Redesigning a minibinder against a putative pterin-4-alpha-carbinolamine dehydratase

Target sequence: MMSQTELLRKKSHPVDQALTPEEIQQYLTVLDGWSLQGLHIAKSFEFKNYYQTIAFVNAIAFIVHTEDHHPELEVGYNRCVVKFYTHSVNEGLGGISENDFICAAKIDALAGNQFAPMSH

Starting binder, 63 residues: SLFGMPIDLYSLGPDATDDEIEETAELMLQALEKWGPGLPKEERDRIRAEYKEILRKLEEKRQ

Backbone model:
């Protein structure tokens, strides 16, 4: 069964073909707050202040290094929009791949586990 | 790029309060422990030392 927990266990891997629209929709039902926006899947994250926003951006680099798969970011003073897209699929024409969803799930875990109130 | 290196908290601007800097440094250290094992050891050690030094300076300032 496809789940957020299963996505978190996966690692980005070589892919040749983009997901179909039906497959994209199936992955979107597993994750909260992610949607298609143009060519990307995207989610907006809000923070207490600018310093926690930038800390989140810096921490994304830990995931990017491990996954070798980079988001695009739109950074404001207390918000960050994270966008994923895979350039290499469909012979370089691009599209959405499973790697976009693997990384999206890890970004969700980063936001929820490390930037939640200290009660965790 | 932002993804290749942590941004020094002091380089973000002079207006951060000591409590904000402390909270952010602690969050970064927690994120480094959880998500940082994929980084080269030298890079992890450098990042850890940078944020721990920030926390040390804040503790010294309060004394």
């Amino acid at each position: 069964m496809m789940s957020q927990t299963e996505l978190l266990r996966k690692k980005s891997h070589p892919v040749d073909q983009a997901l179909t629209p039906e497959e994209i929709q199936q992955y979107l039902t597993v994750l909260d707050g992610w949607s298609l926006q143009g060519l990307h899947i995207a989610k907006s994250f809000e923070f207490k202040n600018y310093y926690q926003t930038i800390a989140f951006v810096n921490a994304i680099a830990f995931i990017v290094h491990t996954e070798d798969h980079h988001p695009e970011l739109e950074v404001g003073y207390n918000r960050c929009v994270v966008k994923f897209y895979t350039h290499s699929v469909n012979e370089g024409l691009g599209g959405i791949s499973e790697n976009d969803f693997i990384c999206a799930a890890k970004i969700d875990a980063l936001a929820g586990n490390q930037f939640a109130p200290m009660s965790h | 790029s932002l993804f290749g290196m942590p941004i020094d908290l002091y380089s973000l601007g002079p207006d951060a309060t000591d409590d904000e800097i402390e909270e952010t440094a602690e969050l970064m250290l927690q994120a480094l422990e959880k998500w940082g094992p994929g980084l080269p050891k030298e890079e992890r050690d450098r990042i850890r030392a940078e944020y721990k030094e920030i926390l040390r300076k804040l503790e010294e300032k309060r004394q």

The site on the dehydratase was largely helical. It ran from Y50, Y51 and I54, past A55 and N58, to A61, F62 and H65, with K106, A109, L110, Q114 and F115 alongside. Helix 2 of the starting binder lay across this surface, placing M28, A31, L32 and W35 around target F62, while L12 of helix 1 met the two target tyrosines. All structures and binding outcomes described here were computed, and none was measured. Each round modified the best design so far, called the parent.

Round 1. The combination L2->F + L12->M + E20->P + L39->I was predicted to reduce binding. In the parent, L12 rested against target Y50, Y51 and I54, and L39 against target F62 and H65. Binder E20 only grazed target N49 and Y51, and binder L2 had no consistent partner. The variant could not be placed reliably on the target. Reshaping two packing leucines or putting proline in helix 2 may have been responsible, and the parent was kept.

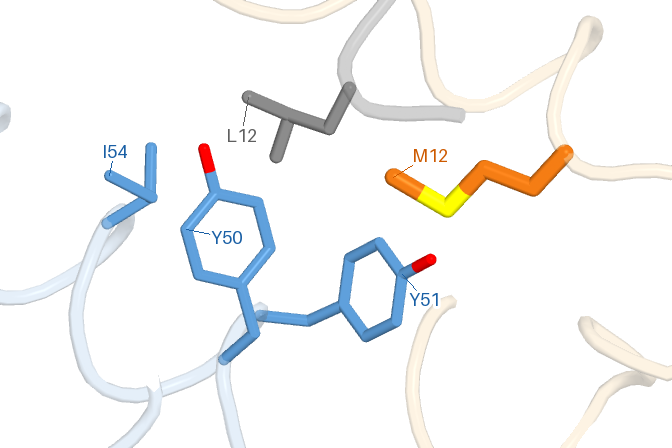
L12->M near target Y50, Y51 and I54, with the variant laid onto the parent's pose, the old side chain gray, the new one orange and target residues blue. Throughout, dashed lines are the polar contacts of just the one model drawn; only those that persist from model to model count as bonds in the text.

Round 2. A31->V on the binder left predicted binding about level with the parent. The alanine, in helix 2, touched target F62. Valine added nonpolar bulk that seemed to be tolerated, although its contacts were unknown because the variant's pose was uncertain. Alanine was retained.

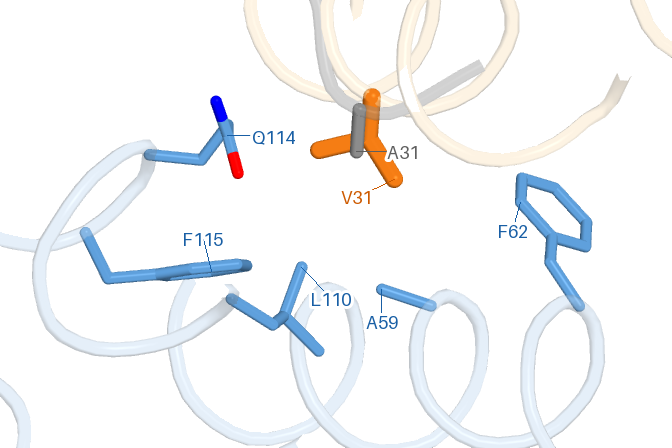
A31->V among target A59, F62, L110, Q114 and F115.

Round 3. With P6->M in place, the binder was predicted to outbind the parent. The loop proline had barely reached target N58, whereas methionine lay against both N58 and F62, suggesting that a long, flexible side chain could span a gap the compact ring could not. Binder L2 also gained target A61 and H65, binder E20 gained target Y51, and binder F3 lost target A61. This variant became the parent.

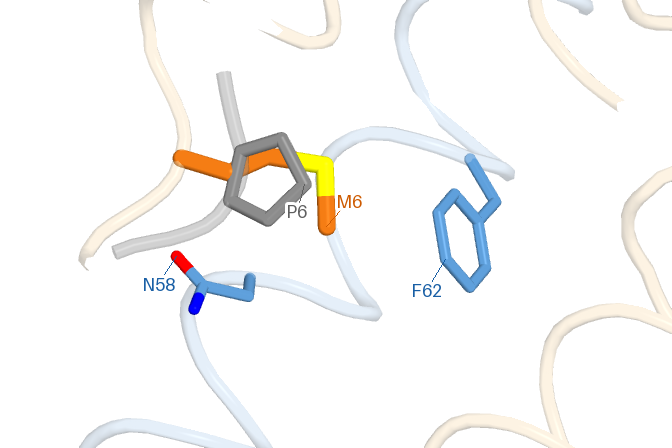
P6->M beside target N58 and F62.

Round 4. For the L2->I + L9->M + E43->D + K52->E variant, the modelled interface bound better. In helix 1, M9 settled against target I54 and A55, where leucine had made no lasting contact. Binder I2 kept target A61 but not H65. In helix 3, D43 lost the glutamate's faint touch on target H65, and position 52 stayed out of the interface. The new nonpolar packing by M9 was a plausible source of the gain, but it was not tested alone. All four replacements were carried forward.

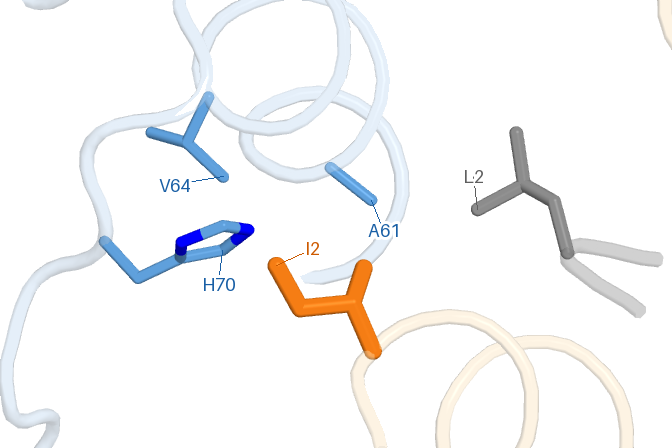
L2->I near target A61, V64 and H70, with the old binder laid onto the new pose.

Round 5. The predicted affinity conferred by I2->N + F3->P + L12->D + W35->Y trailed far behind that of the parent. Binder W35 had stretched from helix 2 across target I63, K106, A109 and L110. Binder I2 had met target A61, binder L12 had met target Y50, and binder F3 had no stable partner. No dependable pose emerged. Shrinking the aromatic ring while making two nonpolar contacts polar probably removed too much packing, and the set was dropped.

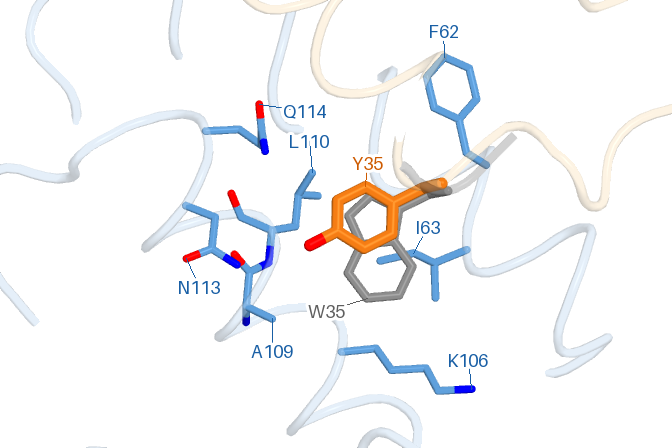
W35->Y among target F62, I63, K106, A109, L110, N113 and Q114.

Round 6. The single replacement L39->V was predicted to reduce binding. From the loop after helix 2, leucine had reached both F62 and H65 of the target, but valine, one carbon shorter, reached only F62. Binder I2 also lost target A61 and binder W35 lost target L110, while binder F3 picked up target A61 and F62. The reach and shape of leucine appeared to matter here, and it stayed.

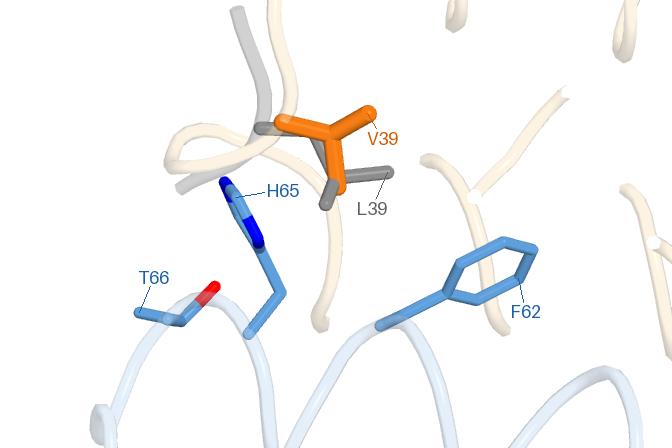
L39->V beside target F62, H65 and T66.

Round 7. M6->P + L12->K on the binder brought computed binding down relative to the parent. Restoring proline gave up the contacts with target N58 and F62, and lysine did not maintain the leucine's contact with target Y50. Among other shifts, the salt bridge from binder E23 to target K48 disappeared, although binder M28 gained target F115. The result agreed with round 3, but the charged lysine may have shared the blame. Neither replacement was kept.

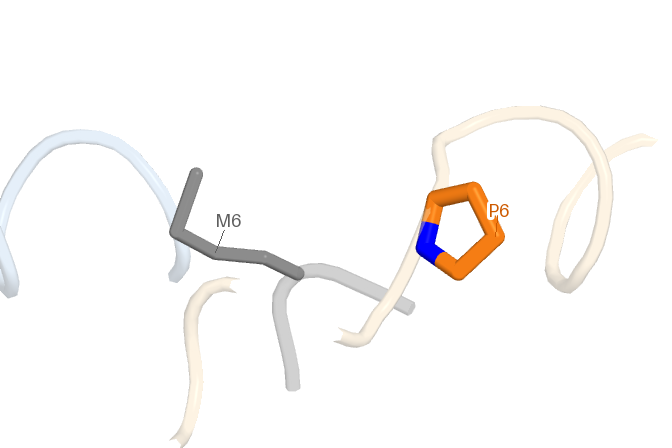
M6->P, with the old binder laid onto the new pose.

Round 8. With L12->F + L32->P + I47->L + Y51->F in place, the binder was predicted to underperform the parent by a wide margin. Binder L32 and I47 had both leaned on target F62, and binder L12 on target Y50. The binder's own Y51, in helix 3, had only brushed target N58. The variant had no trustworthy pose and was discarded. Proline within helix 2 was the chief suspect, since it lacks the amide hydrogen needed for helical hydrogen bonding.

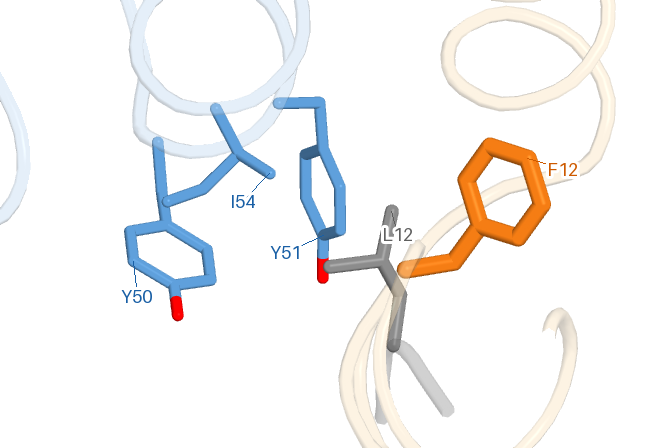
L12->F near target Y50, Y51 and I54, with the variant laid onto the parent's pose.

Round 9. For the T24->V variant, the interface was computed to bind better. Threonine in helix 2 had skimmed target Y51, Q52 and A55, whereas valine fitted against Y51 and A55. Binder M9 meanwhile lost target A55. Valine has nearly the shape of threonine, with a methyl in place of the hydroxyl, so this patch probably preferred a wholly nonpolar neighbour. The replacement joined the parent.

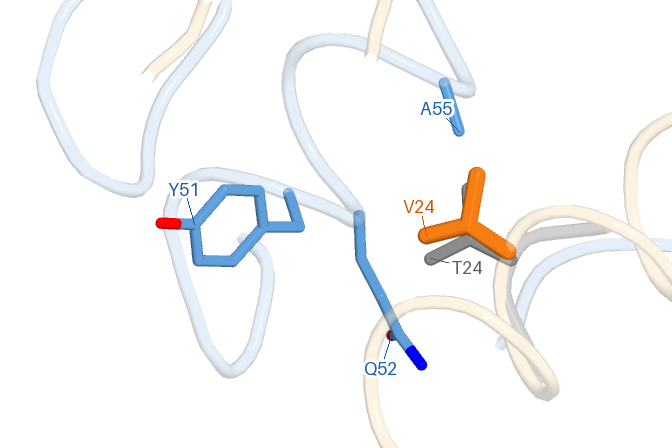
T24->V beside target Y51, Q52 and A55.

Round 10. The expected affinity with I2->R + L39->M fell far short of the parent's. By this stage binder I2 covered target A61, F62 and H65, and binder L39 shared the last two. Disturbing both, one with a charge and the other with a more flexible chain, may have loosened that whole end of the interface, although the new pose was too uncertain to show it. The parent stood.

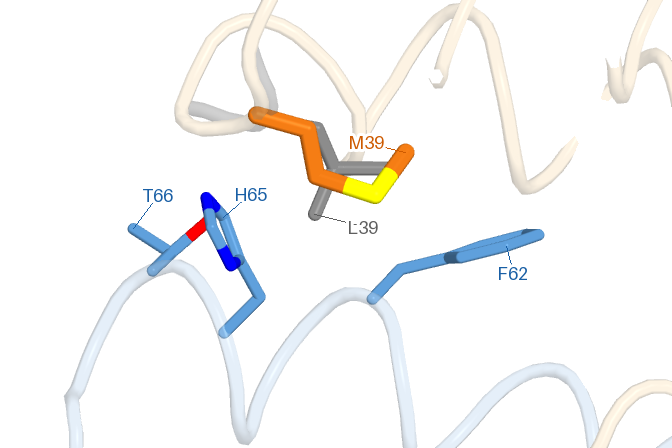
L39->M beside target F62, H65 and T66.

Round 11. The pair I2->R + M9->F was predicted to reduce binding. Arginine held no steady contact, and binder F3 took over target A61, F62 and H65. At position 9, the rigid phenylalanine only grazed target Y51 and I54, against which methionine had fitted closely. The loss was smaller than in round 10, which shared I2->R, hinting that L39->M had added to the damage there. This pair was also dropped.

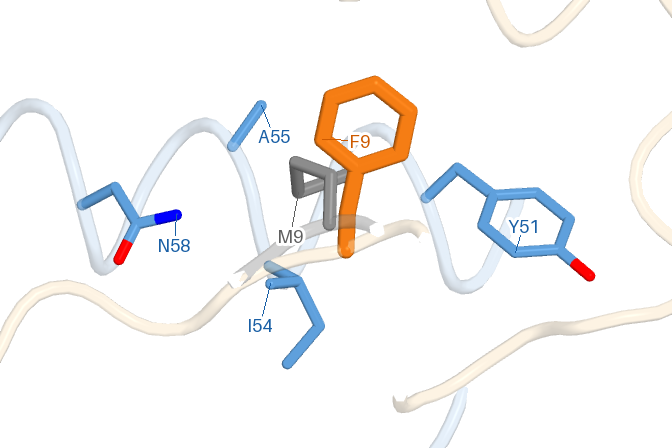
M9->F near target Y51, I54, A55 and N58.

Round 12. L12->I + G13->L on the binder raised predicted binding above that of the parent. In helix 1, isoleucine met the same target residues as leucine had, Y50, Y51 and I54. Binder L13 lost the glycine's slight contact with target Y51, and the backbone hydrogen bond from binder A16 to that tyrosine also lapsed. These contacts did not explain the gain. Both replacements were carried forward.

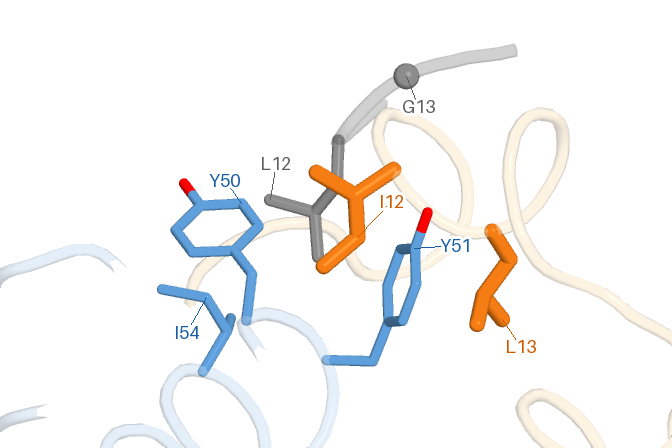
L12->I + G13->L beside target Y50, Y51 and I54.

Round 13. With M6->V + M9->W + A31->L + I47->R in place, the modelled binder greatly underperformed the parent. Binder M6, A31 and I47 had all touched target F62, while binder M9 lay on target I54. The variant could not be positioned with confidence. Surrounding one aromatic ring with a shorter side chain, a bulkier one and a charged one plausibly spoiled the fit, and the large tryptophan may have contributed. None was retained.

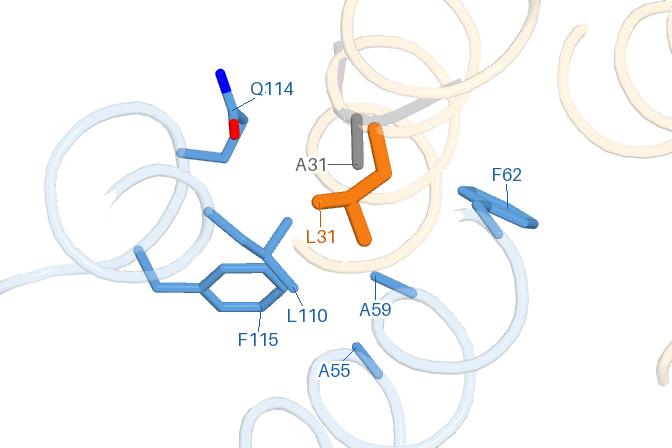
A31->L among target A55, A59, F62, L110, Q114 and F115, with the variant laid onto the parent's pose.

Round 14. For the I7->V + E23->L + A31->I + L39->M variant, the interface was predicted to bind far worse. Binder E23 had formed a salt bridge with target K48 and a hydrogen bond with target Q52, neither of which a leucine side chain could supply. Binder I7 had rested on target I54, and binder A31 and L39 on target F62. Without a reliable pose or separate tests, lost polar bonds could not be distinguished from altered packing as the cause. The parent was unchanged.

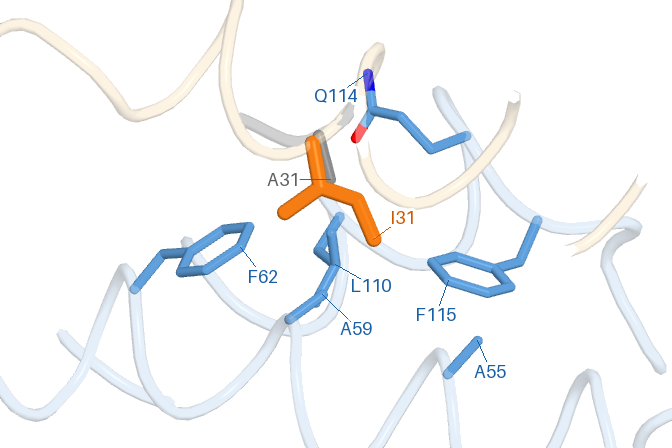
A31->I among target A55, A59, F62, L110, Q114 and F115, with the variant laid onto the parent's pose.

Round 15. The computed affinity conferred by M6->Q + E23->R + A31->E + G38->R lay far below the parent's. Binder M6 and A31 had given target F62 nonpolar neighbours, binder E23 had paired with target K48, and binder G38 had made a backbone hydrogen bond to target T66. No clear pose was found. Polar groups beside the aromatic ring and a positive charge facing lysine were both likely liabilities, and the set was rejected.

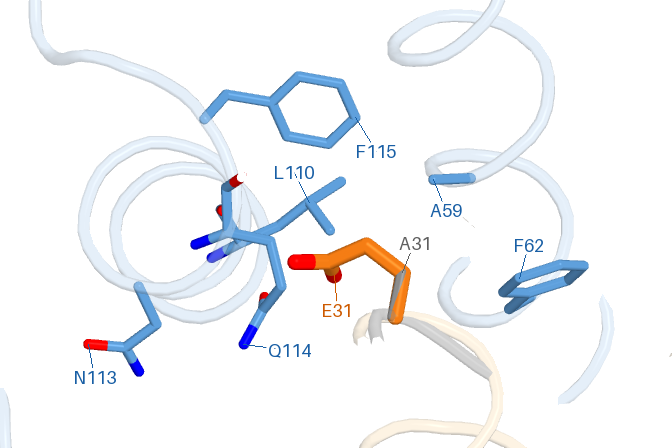
A31->E among target A59, F62, L110, N113, Q114 and F115, with the variant laid onto the parent's pose.

Round 16. The combination Y10->E + D15->G + R46->K + E50->Q was predicted to enhance binding. Binder positions 10, 46 and 50 had no persistent target contact before or after. Glycine preserved the backbone hydrogen bond from position 15 to target Y51, and binder A16 regained its own to the same residue. A more flexible end to helix 1 may have allowed this, although the glycine was not tested alone. All four replacements were kept.

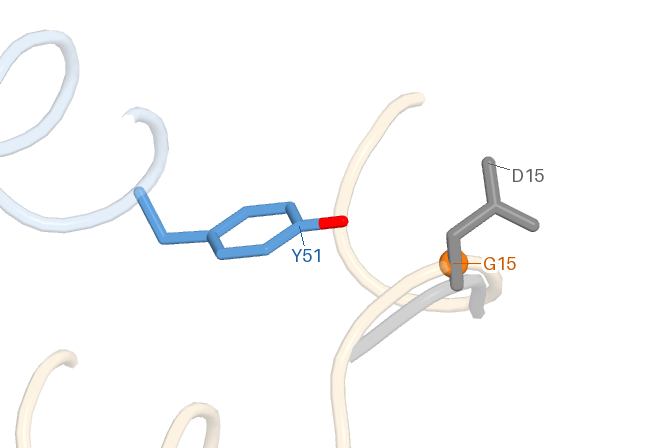
D15->G beside target Y51.

Round 17. M28->Q on the binder lowered predicted binding relative to the parent. Methionine had extended from helix 2 over target A55, N58 and F62. Glutamine still touched target A55 and added a hydrogen bond to its backbone, but lost the other two partners. The new bond apparently did not repay the lost packing and the cost of burying an amide, and methionine stayed.

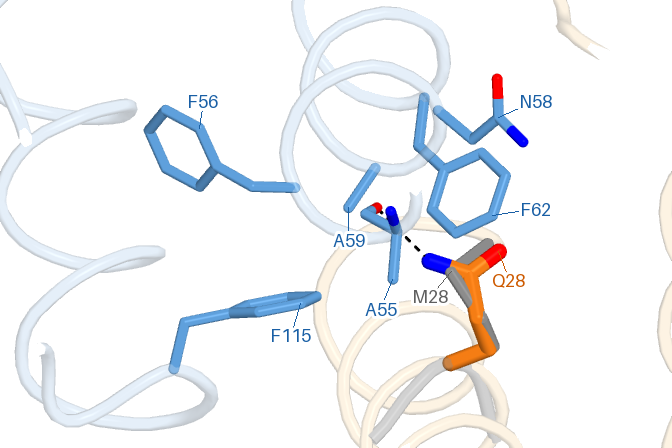
M28->Q among target A55, F56, N58, A59, F62 and F115.

The best design was therefore the product of round 16, carrying the replacements from rounds 3, 4, 9, 12 and 16. It was predicted to bind far better than the starting binder, and its interface was modelled with confidence.

Final sequence: SIFGMMIDMESILPGATDDEIEEVAELMLQALEKWGPGLPKEDRDKIRAQYEEILRKLEEKRQ

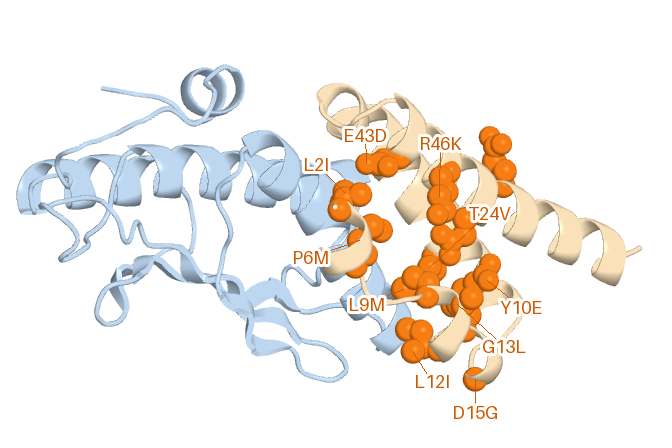
The final complex, with the target pale blue, the binder pale orange and the side chains that differ from the start as orange spheres.

Taken together, the predictions favored a nonpolar enclosure around target F62, built from binder I2, M6, M28, A31, L32, L39 and I47, with binder W35 covering target I63, K106 and A109 nearby. Single replacements gave the clearest evidence, supporting long methionines at positions 6 and 28 and leucine over valine at 39, while either alanine or valine served at 31. Around target Y50, Y51 and I54, they favored valine at binder position 24 and, less directly, methionine at 9 and isoleucine at 12. Polar contacts completed the preferred interface: binder E23 paired with target K48 and Q52, and backbone hydrogen bonds joined binder I7 to target N58 and binder G15 and A16 to target Y51.

The predictions disfavored shortening the side chains that reached target F62 or making them polar, even in exchange for a hydrogen bond. Charges at binder positions 2, 12, 31 and 47, aromatic rings at 9, proline in helix 2, and the loss of E23 or W35 also looked best avoided, although each appeared only alongside other replacements.